A binder at this site has to cover greasy side chains that lie among glutamates, an arginine and exposed backbone, without burying a polar group that has no partner. The site spans helices and loops of a probable 2-phosphosulfolactate phosphatase from Bacilli, and the binder was a 123-residue nanobody. All structures and effects on binding described here were computed, and none has been tested by experiment.

Target sequence: MTKIHLLMKKEEMNQQKLSGNKTVVVFDILLATSTITATLEFGAKEVIPVLNGKEAVEISEGIKNNEAILIGEYNGATLDGFHSPNPLALRSVVNKKTIILSTTNGTIALKNAQAAKKVYAASILNSKSVVNHIRQTYDDETIILVCAGSFGHFNIEDFYGAGYFIDCLLSESIQLEMTDSSLAALHFYRSFKEKEIEILAESRVGKMMVNYGFEAELHFVSQKSIFNVVPMMENGKRIVDVKLSEKTAF

Starting nanobody: QVKLEESGGGSVQAGGSLRLSCAASGHISKFKTFGWFRQVPGKEREGVARILAAVDIAWYADSVRDRFTISQDNAKNTVYLQMNSLKLEDTAIYYCTLIQYYFTRGVTRYEVWGQGTQVTVSS

Predicted complex (target, then binder):
């Protein structure tokens, strides 16, 4: 039986309890972990999550100008001099680049998870691929699903994405010992199966995206498991497609 | 109402090629995903390929990756499945699907399935 916990928001994370044999999976569906997933799929070399724009600039100074891209927002507003973290707009600029990513919630959740043995970024776009990697590399770990949330508040889209992820785990015949929050997420997803874009569009963030004309991004990030990338944190610092790294190890 | 017209099925020897076509007509959103599914009688329907039409992003099942190519003519709302290096296991009824969304008064989802076209691979 694999123990699975779900945190409704990143502020529920107890960083001291992450030591040991823990695998953390972070969800920020609109948009941080969907952007990480998409940029790696579009050929980015790696994604370095940072806490703010100042840290992003400092890290970029150690990288050649044409090899790094600054991407970030705070409270939905793109940081001055940065690319917006909208995955479709980034498609043409991220190939072979180091992405330095600063977001309000998702990059903080990823940085706060650094003590865990494994940290994944997951989204609706890639959940099956992440689940398959966890199954293939399973070593009796506890799985902790982290909904990033927004400024200490619950986000329905992260909960929906985590529920889909749990459904993918069960579809791979992984026997789960679920907490009440993880069971609730699973039931929420299954009750709205095939309604992913409707759920996302009804969320606070999704409503803002529609109001600002970002329907194409909403449609895109709602697509279930169209990408095979597995974004995993290496050395607590950078996120790489671990499937690509494993291929080149031969 | 949206309609899907499939064509291009038939019989072919193992190692051969076929090209399936699916033309959509009616009110077509730019927010759409075309897909191909297949079903062997007595087995569950399985996804073969999908294309996110507005951005030309494709997905493939592992069993067909590198052998099948999904493509589109977005101006004609037509999707194609080029099937190369066909195997006996590819014998099935192939269904075209369209899932699309409108954002005019909230989100409206439409899902349409074609009637299916038989693909038979012989040794």

Numbering runs sequentially along each chain and follows no antibody scheme. At the start, the nanobody's CDR1 placed F31 against the target's E215, A216 and H219. CDR2 reached the target's F42, L88, R91, F220 and nearby residues, while CDR3 lay over its I197, E198 and V210. Every swap was made in the nanobody, on the best design so far.

The first mutant, L52I with A53T in CDR2, was predicted to bind more tightly than the start. L52 had touched the target's H219, F220 and Q223, whereas isoleucine kept only Q223, and position 53 made no steady contact either way. The contacts do not explain the gain. Both swaps were carried forward.

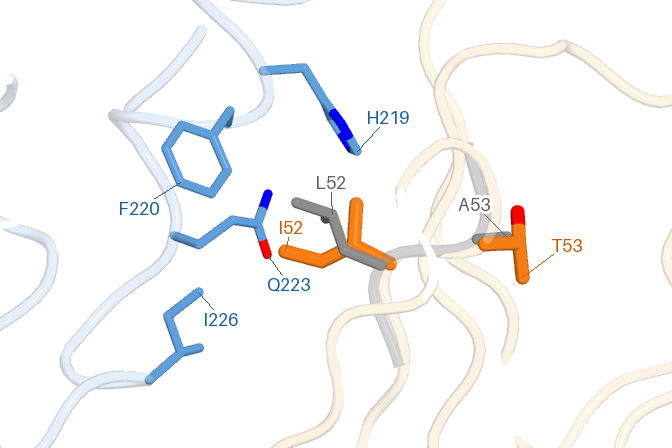
L52I and A53T near the target's H219, F220, Q223 and I226, with old side chains gray, new ones orange and target residues blue. In every panel, a dashed line is a polar contact in that particular model; the discussion ignores those that don't recur across predictions.

K32P in CDR1 with F103P in CDR3 was far inferior by the score. K32 had only grazed the target's H219, but F103 had covered its I197, V210 and E215. The mutant could not be placed with confidence, perhaps because proline removed that broad ring and constrained both loops.

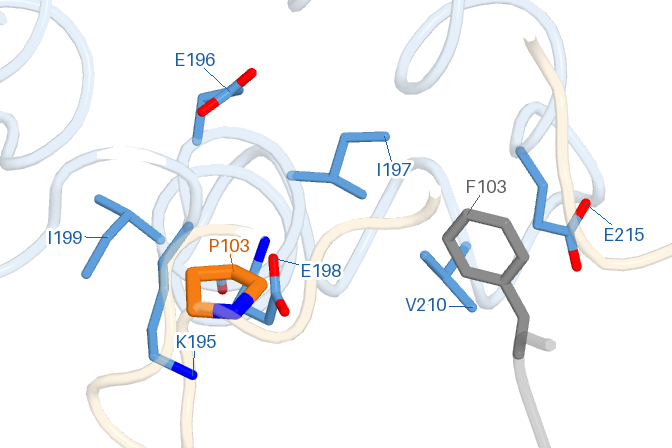
F103P laid onto the earlier pose, near the target's I197, V210 and E215.

Combining V55E with V107N gave much weaker predicted binding. V55 had rested on the target's L88, with a backbone hydrogen bond to its R91, and V107 had met its I197 and E198. No reliable pose emerged, though polar groups may be costly to bury beside leucine and isoleucine.

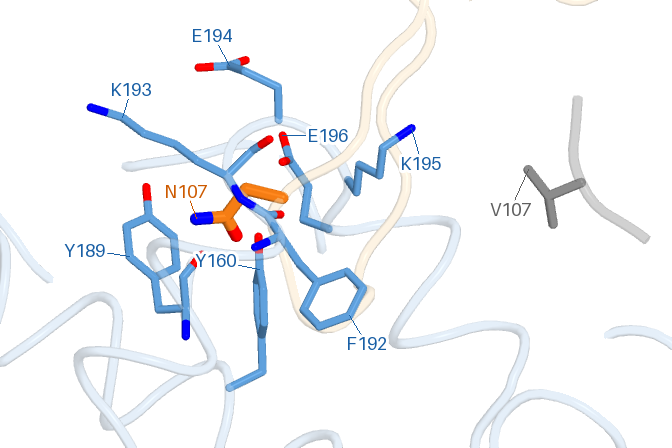
V107N superimposed on the earlier pose, with the target's F192, K193, E194 and K195.

I57V with Y101D was also predicted to bind far more weakly. I57 had nestled among the target's F42, R91, F220 and F227, and Y101 had lain against its I197 and H219. The pose became uncertain. Valine could have underfilled the aromatic cluster, and aspartate would have brought charge to a partly greasy surface.

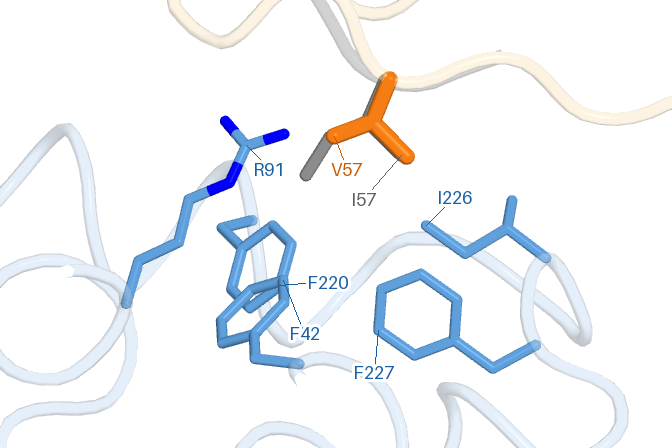
I57V laid onto the earlier pose, among the target's F42, R91, F220 and F227.

The mutant carrying I52L and I57L was inferior by the score. L52 regained the target's H219 and F220, and L57 kept the partners of I57, but the nanobody's F31 lost H219. Leucine and isoleucine differ only in where they branch, so shape probably mattered at one or both positions.

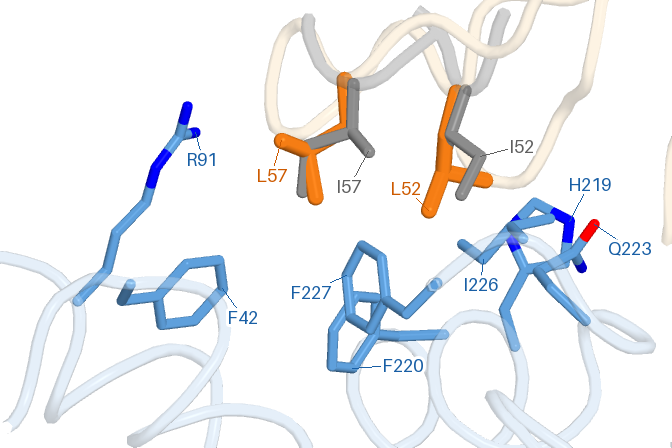
I57L and I52L with the target's F42, R91, H219, F220, Q223 and F227.

With I52T and Y101H, predicted binding weakened sharply. I52 had contacted the target's Q223, and Y101 its I197 and H219. Both replacements were smaller and more polar, which may have suited these surfaces poorly, but no trustworthy pose was available to show it.

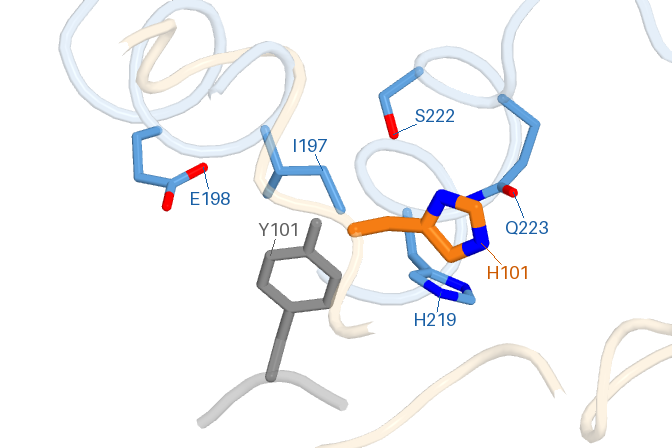
Y101H superimposed on the earlier pose, beside the target's I197, E198 and H219.

R50W in CDR2 with R109Y in CDR3 proved far inferior by the score. The arginines had hydrogen-bonded to the target's backbone, R50 at K224 and R109 at E194. Tryptophan instead leaned on Q223 and I226, tyrosine merely brushed E198, and the nanobody's F31 lost H219. The rings apparently did not repay the lost hydrogen bonds.

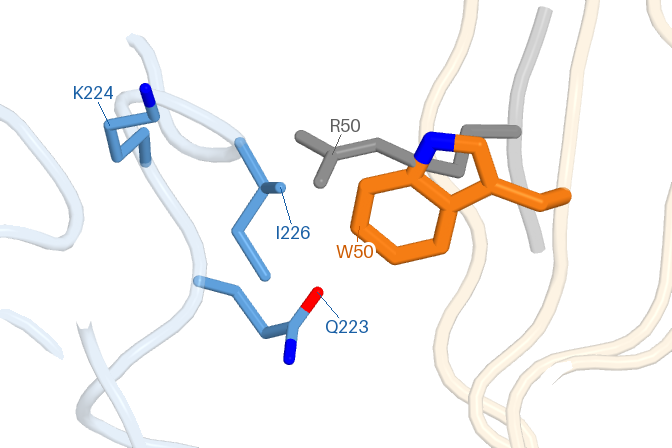
R50W beside the target's Q223, K224 and I226.

T33V in CDR1 with Y101V in CDR3 was predicted to bind more tightly. Position 33 still only skimmed the target's H219 and Q223. V101 kept tyrosine's contacts with I197 and H219, and the nanobody's V107 gained the target's A201. A compact nonpolar residue at 101 may have let CDR3 settle closer, although T33V could also have contributed. This became the best design so far.

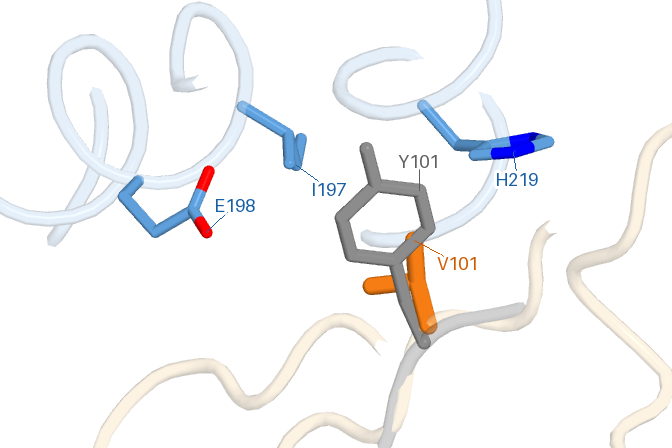
Y101V with the target's I197, E198 and H219.

K32G with A54L was superior by the score. Glycine, like lysine, hardly reached the target's H219. A54 had lacked a steady partner, whereas leucine extended to the target's A216. That new nonpolar contact was a plausible source of the gain, though the swaps were not tested apart. Both were kept.

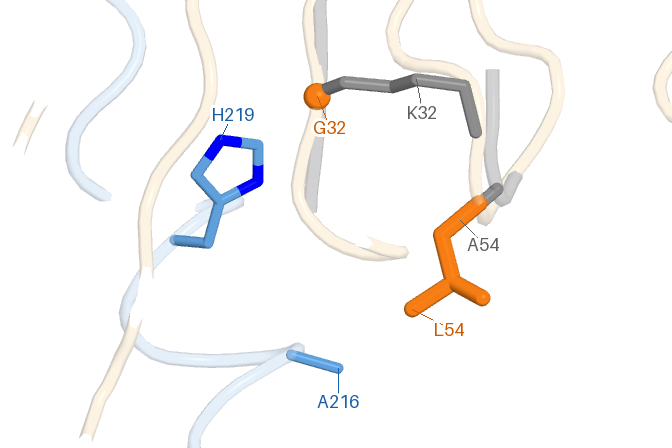
K32G and A54L near the target's A216 and H219.

Pairing F31G with L54N led to far weaker predicted binding. Glycine traded the ring's coverage of the target's E215, A216 and H219 for a backbone hydrogen bond to H219, and asparagine let go of A216. The nanobody's F103 gained A201, but its R50, I52 and V107 lost K224, Q223 and I197, respectively. Uncovering this patch seemed to unsettle the wider interface.

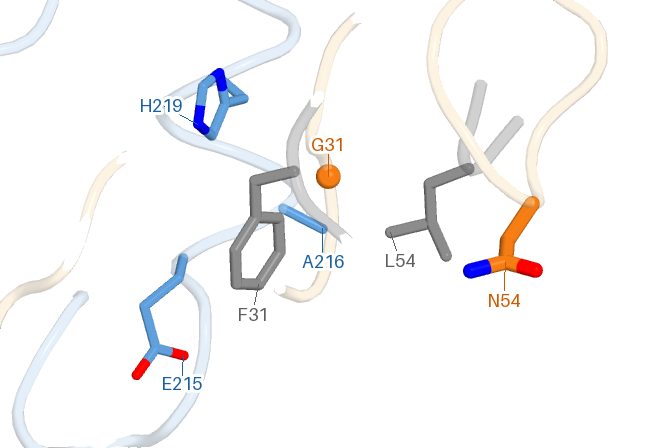
F31G and L54N facing the target's E215, A216 and H219.

F31H with G32T left the score essentially unchanged, and neither swap was adopted. Histidine covered the same target residues as phenylalanine, and threonine stayed at the fringe of H219, although the nanobody's R109 lost E198. A more polar ring of similar size appeared acceptable at 31.

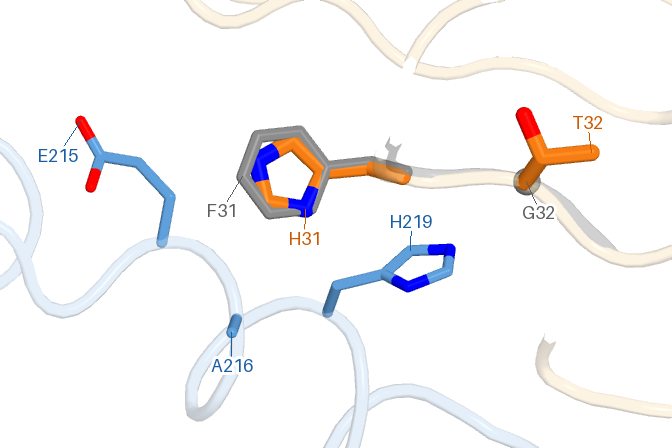
F31H and G32T beside the target's E215, A216 and H219.

I52V with V55Q was predicted to bind about as tightly as the best design so far, which stayed in place. I52 by now touched the target's F220 as well as Q223, and valine kept only Q223. Glutamine retained L88 and the backbone bond to R91 while reaching F220, so one swap may have offset the other.

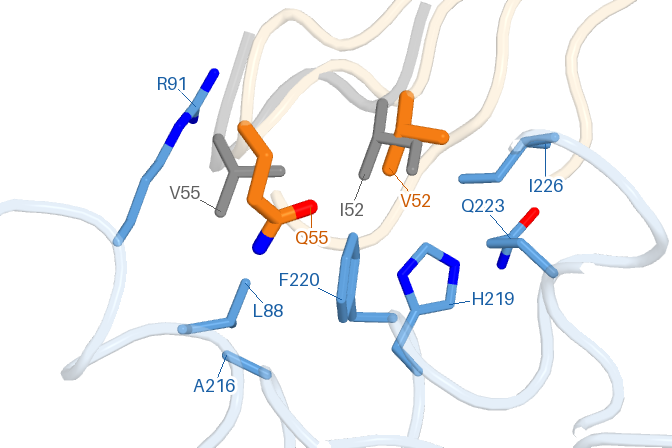
V55Q and I52V with the target's L88, R91, F220 and Q223.

By the score, I52F with I57V was far inferior. F52 touched the target's H219 and F220 but left Q223, while V57 kept the partners of I57. The nanobody's R50 lost its bond to K224, F31 exchanged its packing against H219 for a backbone hydrogen bond, and R109 switched to a salt bridge with E198. The bulkier residue at 52 may have shifted the binder, or valine may have fitted too loosely.

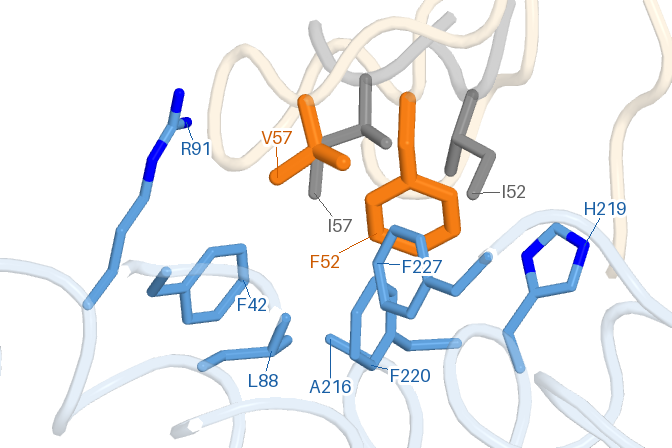
I57V and I52F among the target's F42, R91, H219, F220 and F227.

F103P with R109K was predicted to bind much more weakly. F103 had spanned the target's I197, V210 and E215, and R109 had lain along its E198. Again a mutant with P103 had no dependable pose. Since lysine preserved the charge at 109, proline was the likelier cause.

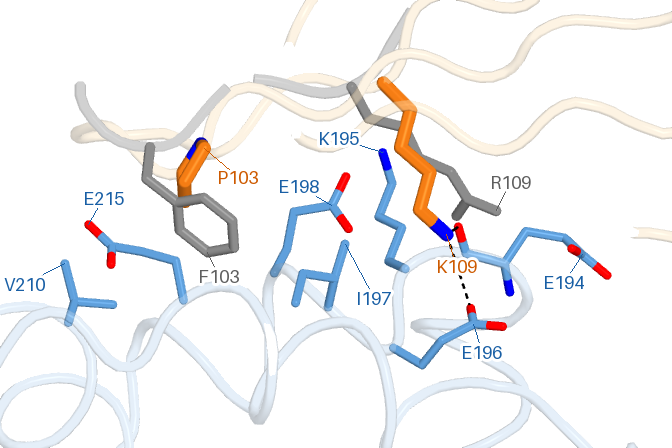
R109K and F103P near the target's I197, E198, V210 and E215.

Introducing F31K and V107Y made the design far inferior by the score. F31 had covered the target's E215, A216 and H219, and V107 had fitted against its I197, E198 and A201. The new complex could not be modeled convincingly. Lysine lacks a flat face, and tyrosine may have been too large for valine's place.

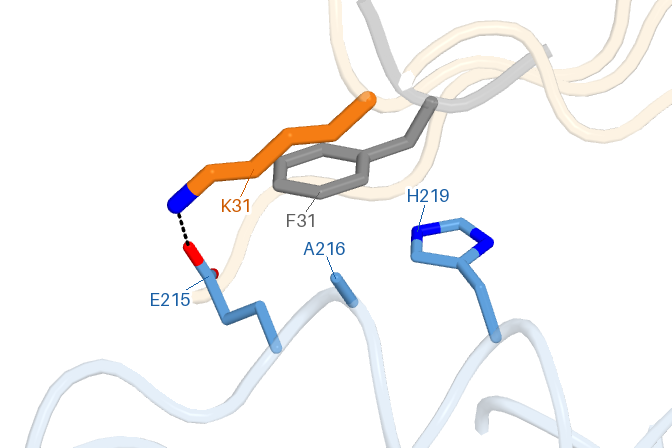
F31K with the target's E215, A216 and H219.

For F31Y with F103V, predicted binding was far weaker. Tyrosine kept the contacts of F31, while V103 held the target's I197 and E215 but exchanged V210 for A201. In CDR2, I52 moved from F220 to I226, V55 moved from L88 to F220, and I57 lost F42. A new salt bridge from the nanobody's R109 to E198 did not compensate. Shortening 103 may have tilted the binder, though the added hydroxyl at 31 could not be excluded.

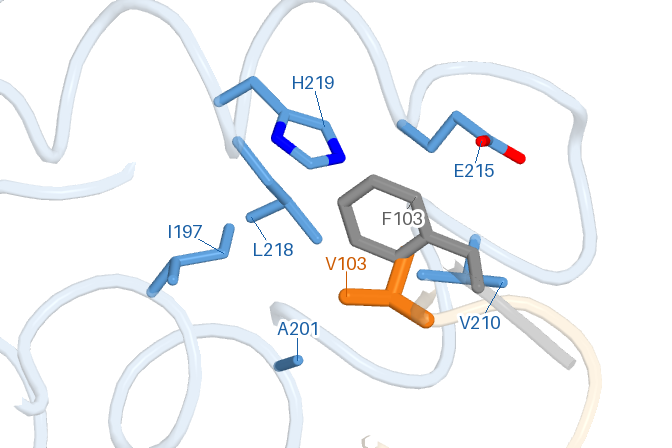
F103V near the target's I197, A201, V210 and E215.

G32W with V55A came out far inferior by the score. Tryptophan scarcely touched the target's H219, alanine kept L88 and the backbone bond to R91, and the nanobody's I52 slid from F220 to I226. These modest changes did not account for so large a loss.

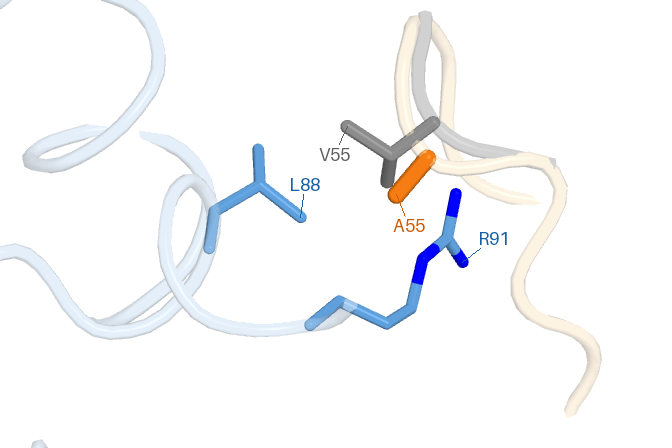
V55A beside the target's L88 and R91.

The best design overall carried K32G, T33V, L52I, A53T, A54L and Y101V. It was predicted to bind far more tightly than the start, and its interface was modeled with confidence.

Final nanobody: QVKLEESGGGSVQAGGSLRLSCAASGHISKFGVFGWFRQVPGKEREGVARIITLVDIAWYADSVRDRFTISQDNAKNTVYLQMNSLKLEDTAIYYCTLIQVYFTRGVTRYEVWGQGTQVTVSS

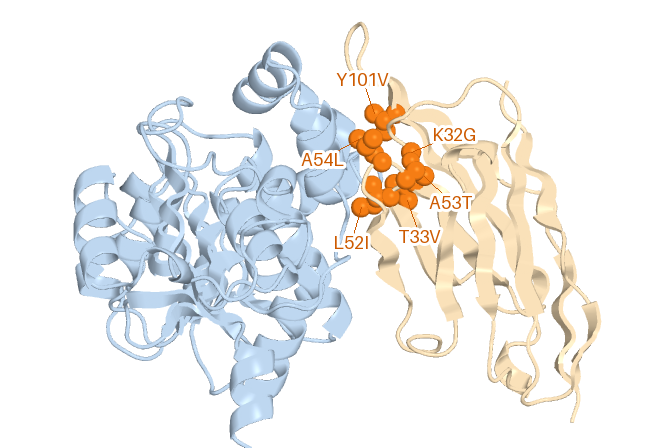
The final complex, with the target pale blue, the nanobody pale orange and side chains that differ from the start as orange spheres.

Because swaps came in pairs, the preference at any single position remains an inference. The predictions favored nonpolar side chains of well-matched size: isoleucine at 57 for the target's cluster of F42, F220 and F227, isoleucine or perhaps valine at 52, and leucine at 54 to reach A216. Position 55 accepted valine or glutamine against L88, with its backbone bonded to R91. The target's E215, A216 and H219 suited a phenylalanine or histidine ring at 31. Around its I197, the favored arrangement was phenylalanine at 103, reaching V210, with compact valines at 101 and 107. The best design also retained R50 for the backbone of K224, W59 against I226 and R109 beside E198.

The predictions argued against proline or a shortened side chain at 103, loss of the ring at 31, acidic residues at 55 or 101, and large aromatics at 32, 52 or 107. They also discouraged replacing I57 or the two arginines, and trading close nonpolar fit for an extra hydrogen bond or salt bridge.